# Fitting a nanobody to an aromatic, positively charged face of a bacterial cytotoxin

## The site and the starting interface

The target was a cytotoxin from Desulfitobacteriaceae, and the binder was a nanobody. The site posed a mixed chemical problem. Its center was greasy and rich in aromatic rings, offered mostly by helices, while lysines and arginine around it brought positive charge, with a few acidic and polar groups in between. A binder had to cover the rings and also find suitable partners for the charges. Structures and binding outcomes alike were computed, not measured, and would need experiments to confirm them.

Target sequence: MTLKIYNRSKRFDRNFKKLPQGIKDAFYNQFKKFHTSHPTMHPSLRVKGVQGKKGIYEMTVTMDVRATFEYIEDGVLFRNIGSHDETIKNA

Starting nanobody: EVQLVESGGGLVQAGGSLRLFCAASGFTIRNLPMAWLRQAPGKRREWVALIFSNGGTLYADSVKDRFTISRDNAKNTVSLQMNSLKPEDTAIYFCARFDALRFDLWGQGTQVTVSS

In silico complex, binder last:
């Protein structure tokens, strides 16, 4: 099933803009895998649910950087991106 | 003034080819993903192809293996080679800037019409 819509929260936009270019590029590499491998999800994404937050998932961007998202009609809403602990705390 | 200008559209027979061009001015595309979208009559605008700053590409299933997106950072341009065209490819084609997963700038579009 091909995802058609990719929305972002204001928090995601704000945090993404602050990222170094190398991390933005890493996110786009992972986004390509996210899109092409859905719904089975490429192992490098390490998609899993966020404990205590029903319907919210995390994925790996780099060793130190994570993004969170939730499913919406025909797509995904990206909620946060940044350091592991901050991103999960504010998923 | 920041803008994208598309060109190269036209009327073509089914099975034919067209090459679309997009010129960016007022900003550099070098560090940004760029895209082509299209809008057929009565339909939502849909993405067709993406090209990332490192040259990696992504295509909608409907055009995979028939369309090729490319970029020329030195000329500040993006192009779309469209082969094996079908009537279903008839649409207005837009070049777009892709930043933070959002298409935040696009041009006026160029019409592609594929007759059977």
């Amino acid at each position: 099933m091909t995802l058609k819509i990719y929305n972002r929260s204001k928090r995601f936009d704000r945090n993404f803009k602050k990222l170094p270019q190398g991390i933005k590029d890493a996110f786009y590499n992972q986004f390509k895998k996210f899109h092409t491998s859905h719904p089975t999800m490429h192992p490098s994404l390490r998609v899993k649910g966020v404990q205590g937050k029903k319907g919210i998932y995390e994925m790996t961007v780099t060793m130190d950087v994570r993004a969170t998202f939730e499913y919406i009609e025909d797509g995904v809403l990206f909620r946060n991106i940044g350091s592991h602990d901050e991103t999960i705390k504010n998923a | 003034e920041v803008q994208l200008v598309e060109s190269g559209g036209g009327l073509v027979q089914a099975g034919g080819s067209l090459r679309l061009f997009c010129a960016a001015s007022g900003f550099t595309i070098r560090n940004l993903p760029m895209a082509w979208l299209r809008q057929a009559p009565g339909k939502r605008r849909e993405w067709v192809a993406l090209i990332f700053s490192n040259g990696g590409t992504l295509y909608a299933d409907s055009v995979k293996d028939r369309f090729t997106i490319s970029r020329d950072n030195a000329k500040n341009t993006v192009s779309l080679q469209m082969n094996s065209l079908k009537p279903e490819d008839t649409a207005i084609y837009f070049c777009a800037r892709f930043d933070a997963l959002r298409f935040d700038l696009w041009g006026q579009g160029t019409q592609v019409t594929v007759s059977s």

Numbering runs sequentially along each chain, so it differs from the usual antibody schemes.

In the starting model, the binder's CDR3 residue L101 lay against target residues R8, F12, F27, F31 and F78. F98 covered Y28, and A100 sat against F16. R102 was close to R8, a residue of like charge. In CDR2, F52 packed on Y28 and K32, L58 on H35, and S53 and N54 hydrogen-bonded to D25 and N29. The CDR1 residue P33 also rested on Y28.

## CDR2 edge and CDR3 core

The first mutation was S53T in CDR2. The binder's S53 hydrogen-bonded to the target's D25. The predicted outcome for binding was an improvement, and the mutant became the running best. T53 kept the bond to D25, while N54 lost its bond to N29 and L101 its contact with F12. The listed contacts did not explain the gain; the extra methyl group of threonine may have helped.

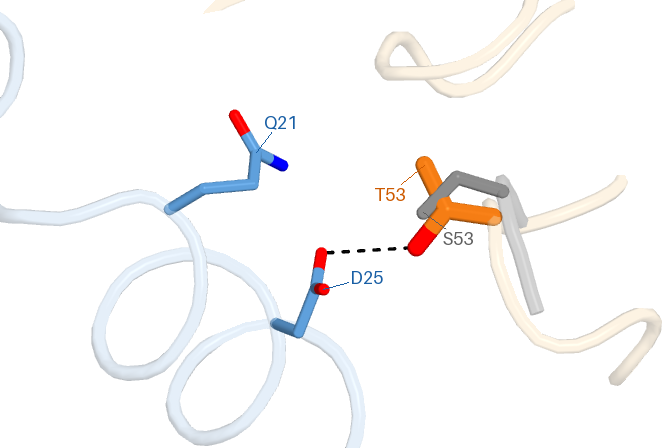
S53T beside target residues Q21 and D25, with the old side chain in gray, the new one in orange and the target in blue. The close-ups each come from a single predicted structure, whose polar contacts are dashed; the description keeps to bonds found in a majority of the models.

The next mutant carried D99L in CDR3, where the binder's D99 only grazed F16 and Y28. With D99L in place, the target was predicted to be engaged worse than by the running best, which stayed as it was. L99 made only a slight contact with Y28, and neighboring F98 no longer packed on that ring. Leucine also removed a negative charge from a positively charged neighborhood, a likely part of the loss.

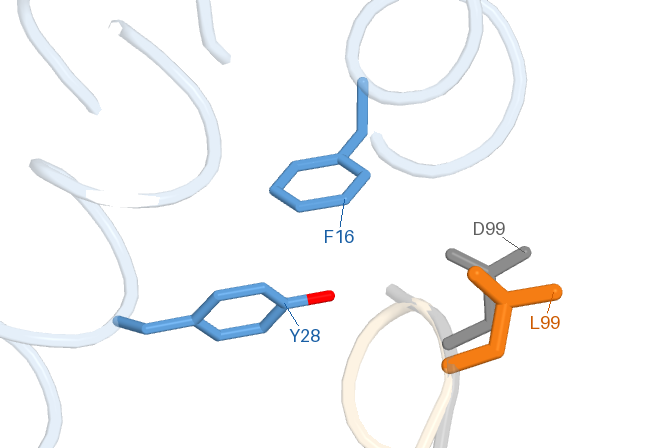
D99L beside target residues F16 and Y28.

L101V changed the center of CDR3. In the running best, L101 packed on R8, F27, F31 and F78. The complex with the target was predicted to be more stable, and V101 was carried forward. The valine touched Y6, F12, F27 and F78, while F98 gained F31 and A100 gained D13. The smaller side chain probably let the loop settle more closely among the rings.

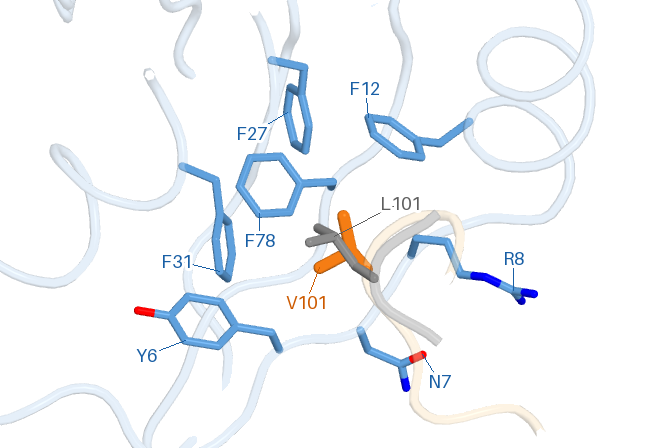
L101V among target residues Y6, N7, R8, F12, F27, F31 and F78.

## The CDR2 aromatic, its neighbors and the CDR3 flank

F52W altered the CDR2 residue that packed on Y28, F31 and K32. The predicted outcome for binding was a steep decline, so F52 was kept. The model gave no reliable placement for W52, and its contacts could not be read. Tryptophan is larger than phenylalanine, and the space may have been too tight for it.

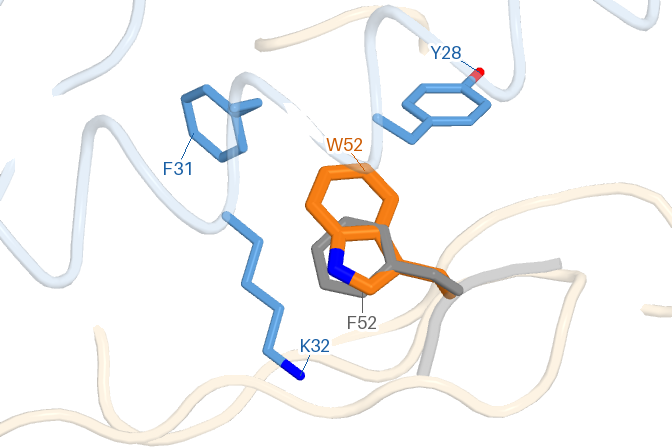
F52W beside target residues Y28, F31 and K32.

The following mutant joined N54D + R102W. N54, in CDR2, had no steady partner on the target by this stage; R102, in CDR3, packed on R8 despite their like charges. With both mutations in place, the target was predicted to be engaged better than by the running best, and the pair was carried forward. D54 formed a salt bridge with K32, and W102 packed on N7 and R8. Both changes suited the positive charge nearby, but the pair was modelled together, so the gain could not be divided between them.

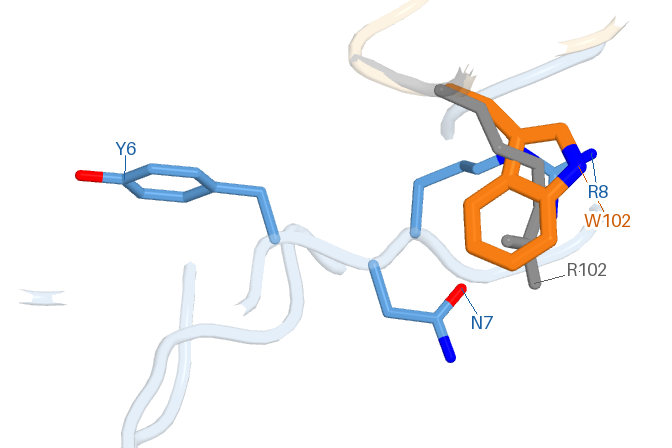
R102W, one of the two mutations, beside target residues Y6, N7 and R8.

T53I + D99N was a second double mutant. T53 hydrogen-bonded to D25, and D99 lightly touched F16, K17 and Y28. The complex was predicted to be far less stable, and neither mutation was kept. No dependable contacts could be assigned to I53 or N99. Isoleucine's side chain cannot hydrogen-bond and asparagine has no charge, so either might have contributed; this mutant alone could not say which.

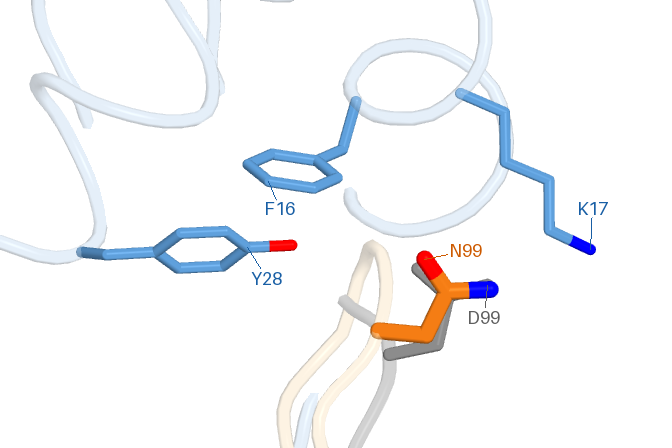
D99N, one of the two mutations, beside target residues F16, K17 and Y28.

F52L returned to the CDR2 aromatic, which still packed on Y28, F31 and K32. The predicted outcome for binding was a large decline, and the running best kept F52. L52 held Y28 and K32 but lost F31. Elsewhere, the salt bridge from D54 to K32 disappeared, as did W47's hydrogen bond to the backbone of K4 and A100's packing on D13. Leucine lacks an aromatic ring, which probably made it a poorer cover for this surface.

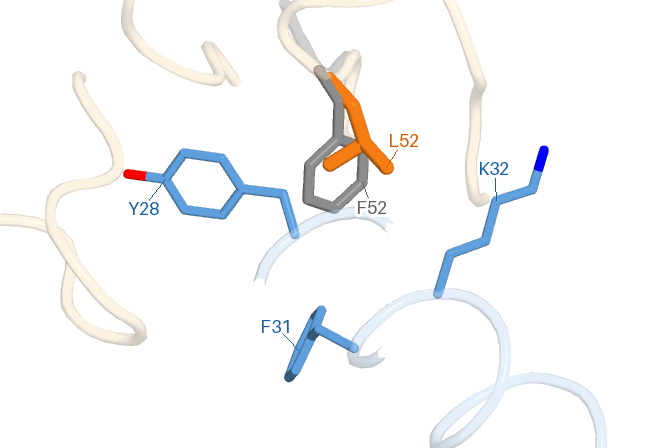
F52L beside target residues Y28, F31 and K32.

G56H placed a side chain on a CDR2 glycine that made only slight contact with K32. With G56H in place, the target was predicted to be engaged far worse than by the running best, so G56 remained. H56 did pack on K32, but the backbone hydrogen bond from N31 to Q21 was lost, along with L58's contact with F31 and V101's with Y6. The added bulk probably disturbed the surrounding fit.

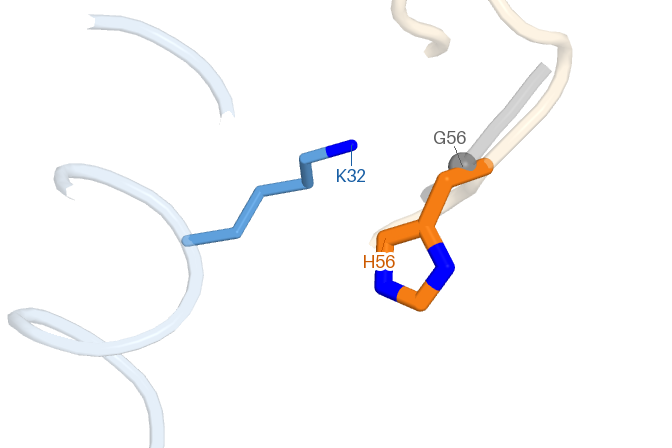
G56H beside target residue K32.

## The CDR1 proline and the CDR3 tip

P33N exchanged the CDR1 proline that packed on Y28. The complex was predicted to be far less stable, and P33 was retained. The model offered no trustworthy position for N33. Asparagine is more polar than proline, so it was probably a poorer match for the face of a tyrosine ring.

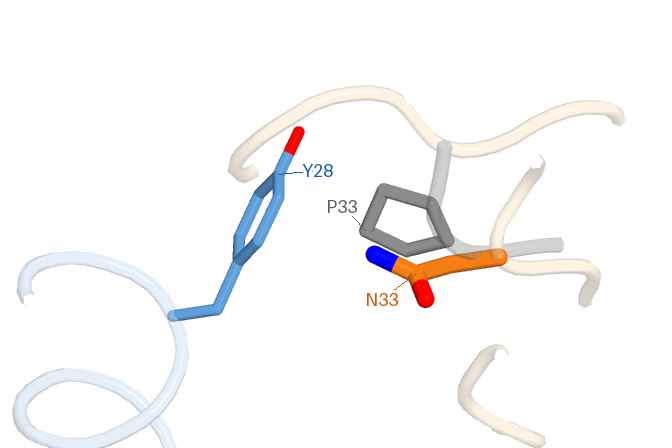
P33N beside target residue Y28.

D99E lengthened the acidic side chain in CDR3 while keeping its charge. D99 grazed F16, K17 and Y28. The predicted outcome for binding was a decline, and D99 stayed. E99 reached slightly farther, touching K24 as well. A100 gained F12 but lost D13, V101 lost Y6, and W47 lost its bond to the backbone of K4. The longer side chain may have shifted the loop enough to cost more than the extra contact gave.

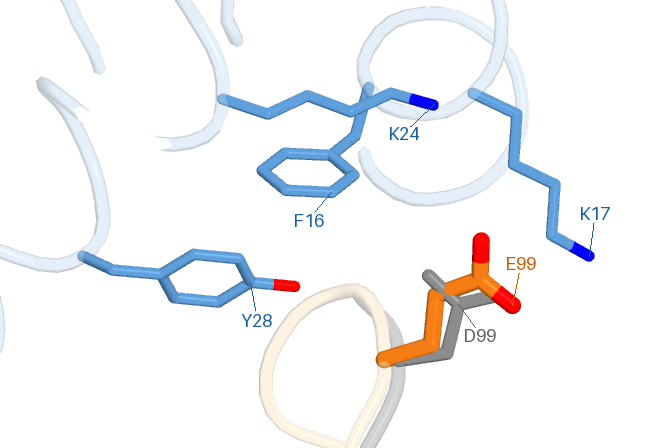
D99E beside target residues F16, K17, K24 and Y28.

V101L + W102R changed two adjacent CDR3 residues. V101 packed on Y6, F12, F27, F31 and F78, and W102 on N7 and R8. With both in place, the target was predicted to be engaged far worse than by the running best, which did not change. L101 lost Y6, and R102 sat near R8 and K17, both of like charge. W47 lost its contacts with K4 and H35, and F98 lost F31. Greater bulk at 101 and repulsion at 102 were both plausible causes, not separable here.

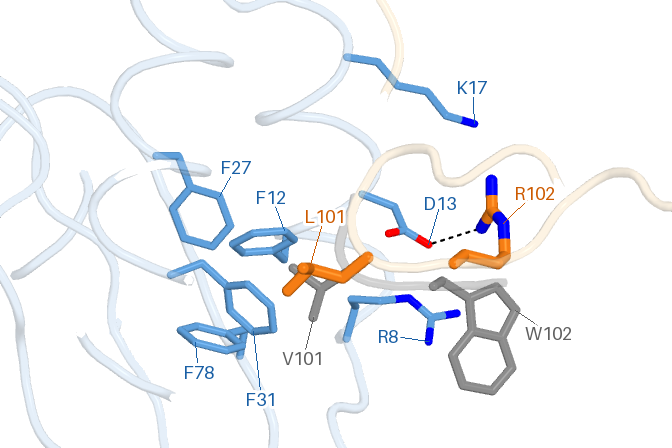
V101L + W102R beside target residues R8, F12, D13, K17, F27, F31 and F78.

N31T + V101I paired a CDR1 mutation with one in CDR3. N31 packed on Q21 and hydrogen-bonded to it through its backbone; V101 packed on Y6, F12, F27, F31 and F78. The complex was predicted to be far less stable, and both original residues were kept. T31 preserved both contacts with Q21, whereas I101 exchanged Y6 for R8. That hinted at the larger side chain at 101 as the trouble, though the pair did not prove it.

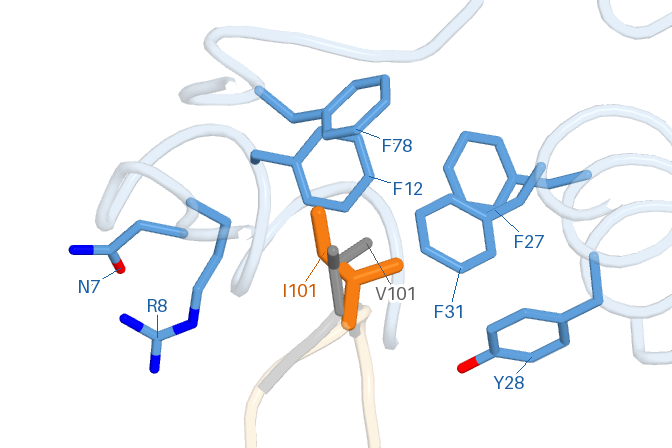
V101I, one of the two mutations, beside target residues N7, R8, F12, F27, Y28, F31 and F78.

V101I was then modelled alone, against the same five target contacts of V101. The predicted outcome for binding was a large decline, and V101 held its place. I101 again lost Y6 and touched R8. W47 lost K4 and H35, and L58 lost F31. This mutation was therefore enough by itself for a large predicted loss, probably because isoleucine was slightly too big for the pocket.

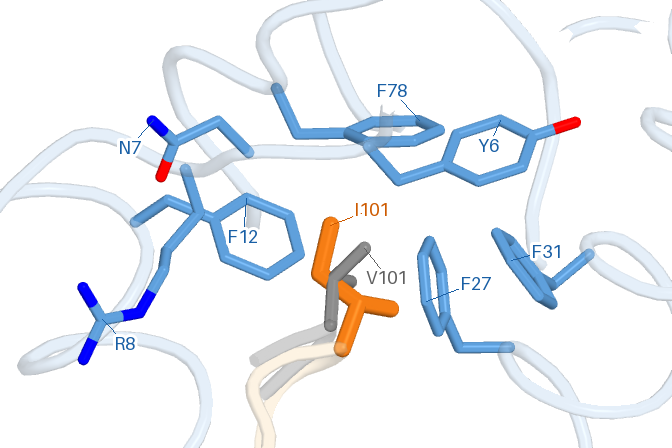
V101I, modelled alone, among target residues Y6, N7, R8, F12, F27, F31 and F78.

A100Y replaced a small CDR3 residue that packed on D13 and F16. With A100Y in place, the target was predicted to be engaged far worse than by the running best, and A100 was kept. No reliable contacts emerged for Y100. Tyrosine is much larger than alanine, so crowding was the likeliest reason.

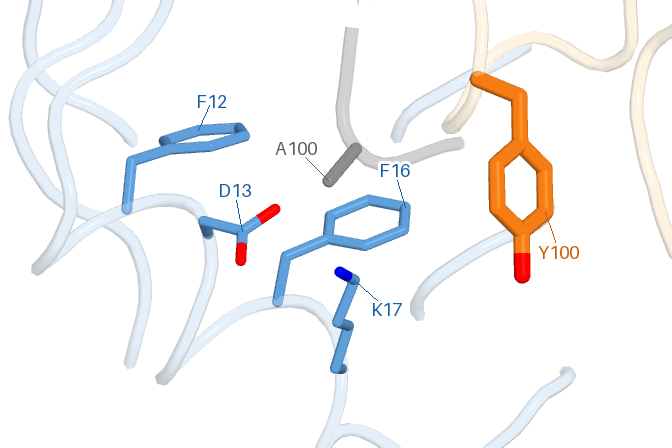
A100Y, laid onto the earlier design's pose, beside target residues F12, D13, F16 and K17.

## CDR2 leucine, with returns to CDR1 and CDR3

L58P changed a CDR2 leucine that packed on F31, K32 and H35. The complex was predicted to be far less stable, and L58 was retained. P58 had no dependable placement. Proline is smaller than leucine and restricts the backbone, and either property could have spoiled the packing.

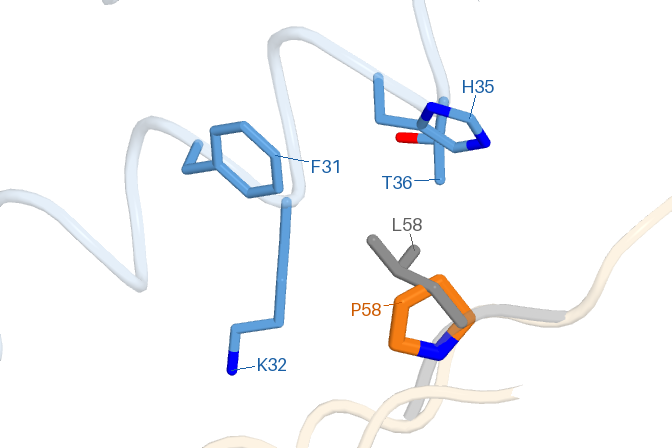
L58P, laid onto the earlier design's pose, beside target residues F31, K32, H35 and T36.

A100F tested an aromatic ring without tyrosine's hydroxyl at the alanine that touched D13 and F16. The predicted outcome for binding was a large decline, leaving the running best unchanged. The model could not place F100 with confidence. As with tyrosine, sheer size was the probable problem.

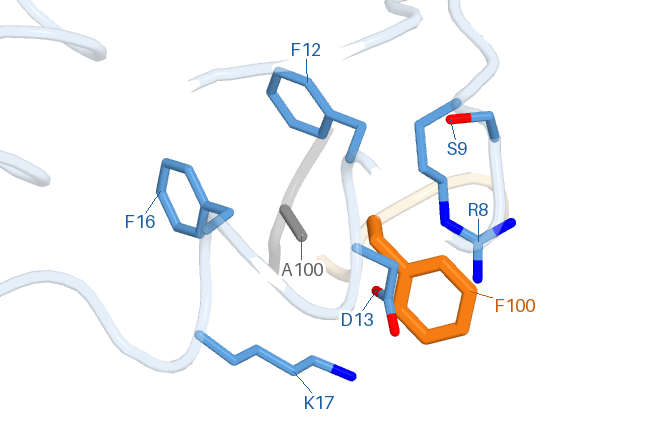
A100F, laid onto the earlier design's pose, beside target residues R8, S9, F12, D13, F16 and K17.

P33F put a larger, greasy side chain where the CDR1 proline packed on Y28. With P33F in place, the target was predicted to be engaged far worse than by the running best, and P33 stayed. F33 had no position that could be trusted. Since phenylalanine is hydrophobic, polarity could not be blamed here; its size probably was.

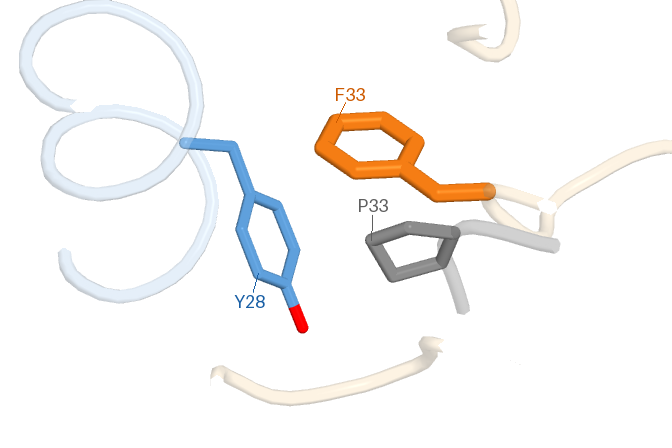
P33F beside target residue Y28.

L58D gave the leucine position, still packed on F31, K32 and H35, a negative charge. The complex was predicted to be far less stable, and the mutation was not carried forward. D58 could not be placed reliably. Although K32 was nearby, a charged side chain was probably a poor substitute for leucine's greasy contact with F31.

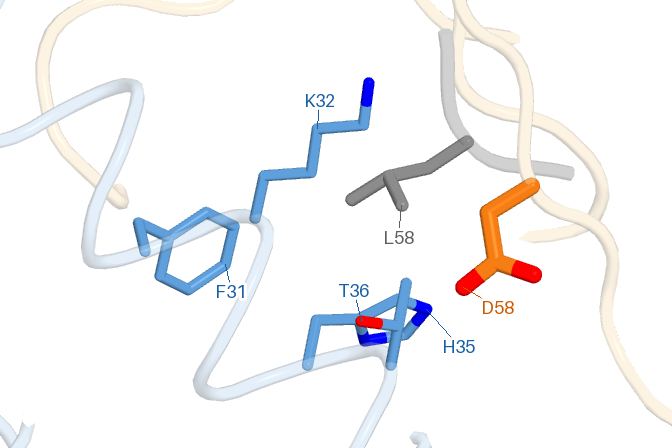
L58D beside target residues F31, K32, H35 and T36.

D99N came back alone, at the residue grazing F16, K17 and Y28. The predicted outcome for binding was a large decline, so D99 was kept. N99 grazed the same three residues. A100 gained F12 but lost D13, L58 lost F31, and V101 lost Y6. With size nearly unchanged, the missing negative charge near K17 was the likeliest cause.

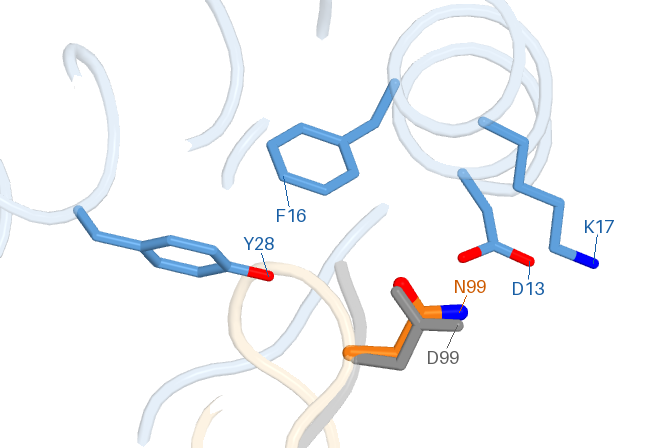
D99N, modelled alone, beside target residues D13, F16, K17 and Y28.

## The best design

The overall best was the mutant carrying S53T + N54D + L101V + R102W relative to the start, with a large predicted gain in binding.

Final nanobody: EVQLVESGGGLVQAGGSLRLFCAASGFTIRNLPMAWLRQAPGKRREWVALIFTDGGTLYADSVKDRFTISRDNAKNTVSLQMNSLKPEDTAIYFCARFDAVWFDLWGQGTQVTVSS

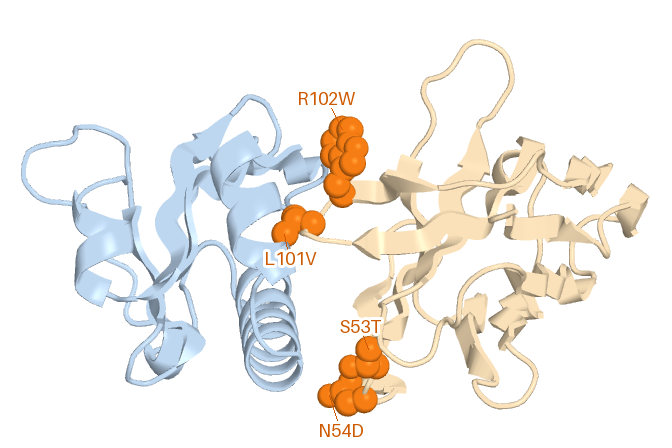
The whole final complex, with the target in pale blue, the binder in pale orange and the side chains that differ from the start as orange spheres.

## What this target wants from a binder

The predictions favored a compact, greasy core. At position 101, valine suited the pocket formed by Y6, F12, F27, F31 and F78; isoleucine alone was predicted to be much worse, and leucine did worse in both comparisons, once alongside another change. Position 100 called for something as small as alanine, since both large aromatics failed in the models. F52 needed its ring, but not a bigger one, against Y28, F31 and K32. P33 suited Y28 better than either a polar or a bulky replacement, and L58 was best left greasy and flexible. Glycine at 56 was favored over histidine.

Around that core, the predictions favored negative charge near the target's lysines. D99 mattered despite its light contacts: losing its charge or lengthening its side chain was predicted to hurt. D54 offered K32 a salt bridge, and W102 covered R8 without the like charge of arginine, but their separate contributions remained unknown. At 53, threonine was favored over serine while keeping the bond to D25; the case against isoleucine there was clouded by its partner mutation. The main things to avoid were extra bulk in the tight CDR3 core, polar or charged groups in place of greasy contacts, and positive charge facing R8 and K17.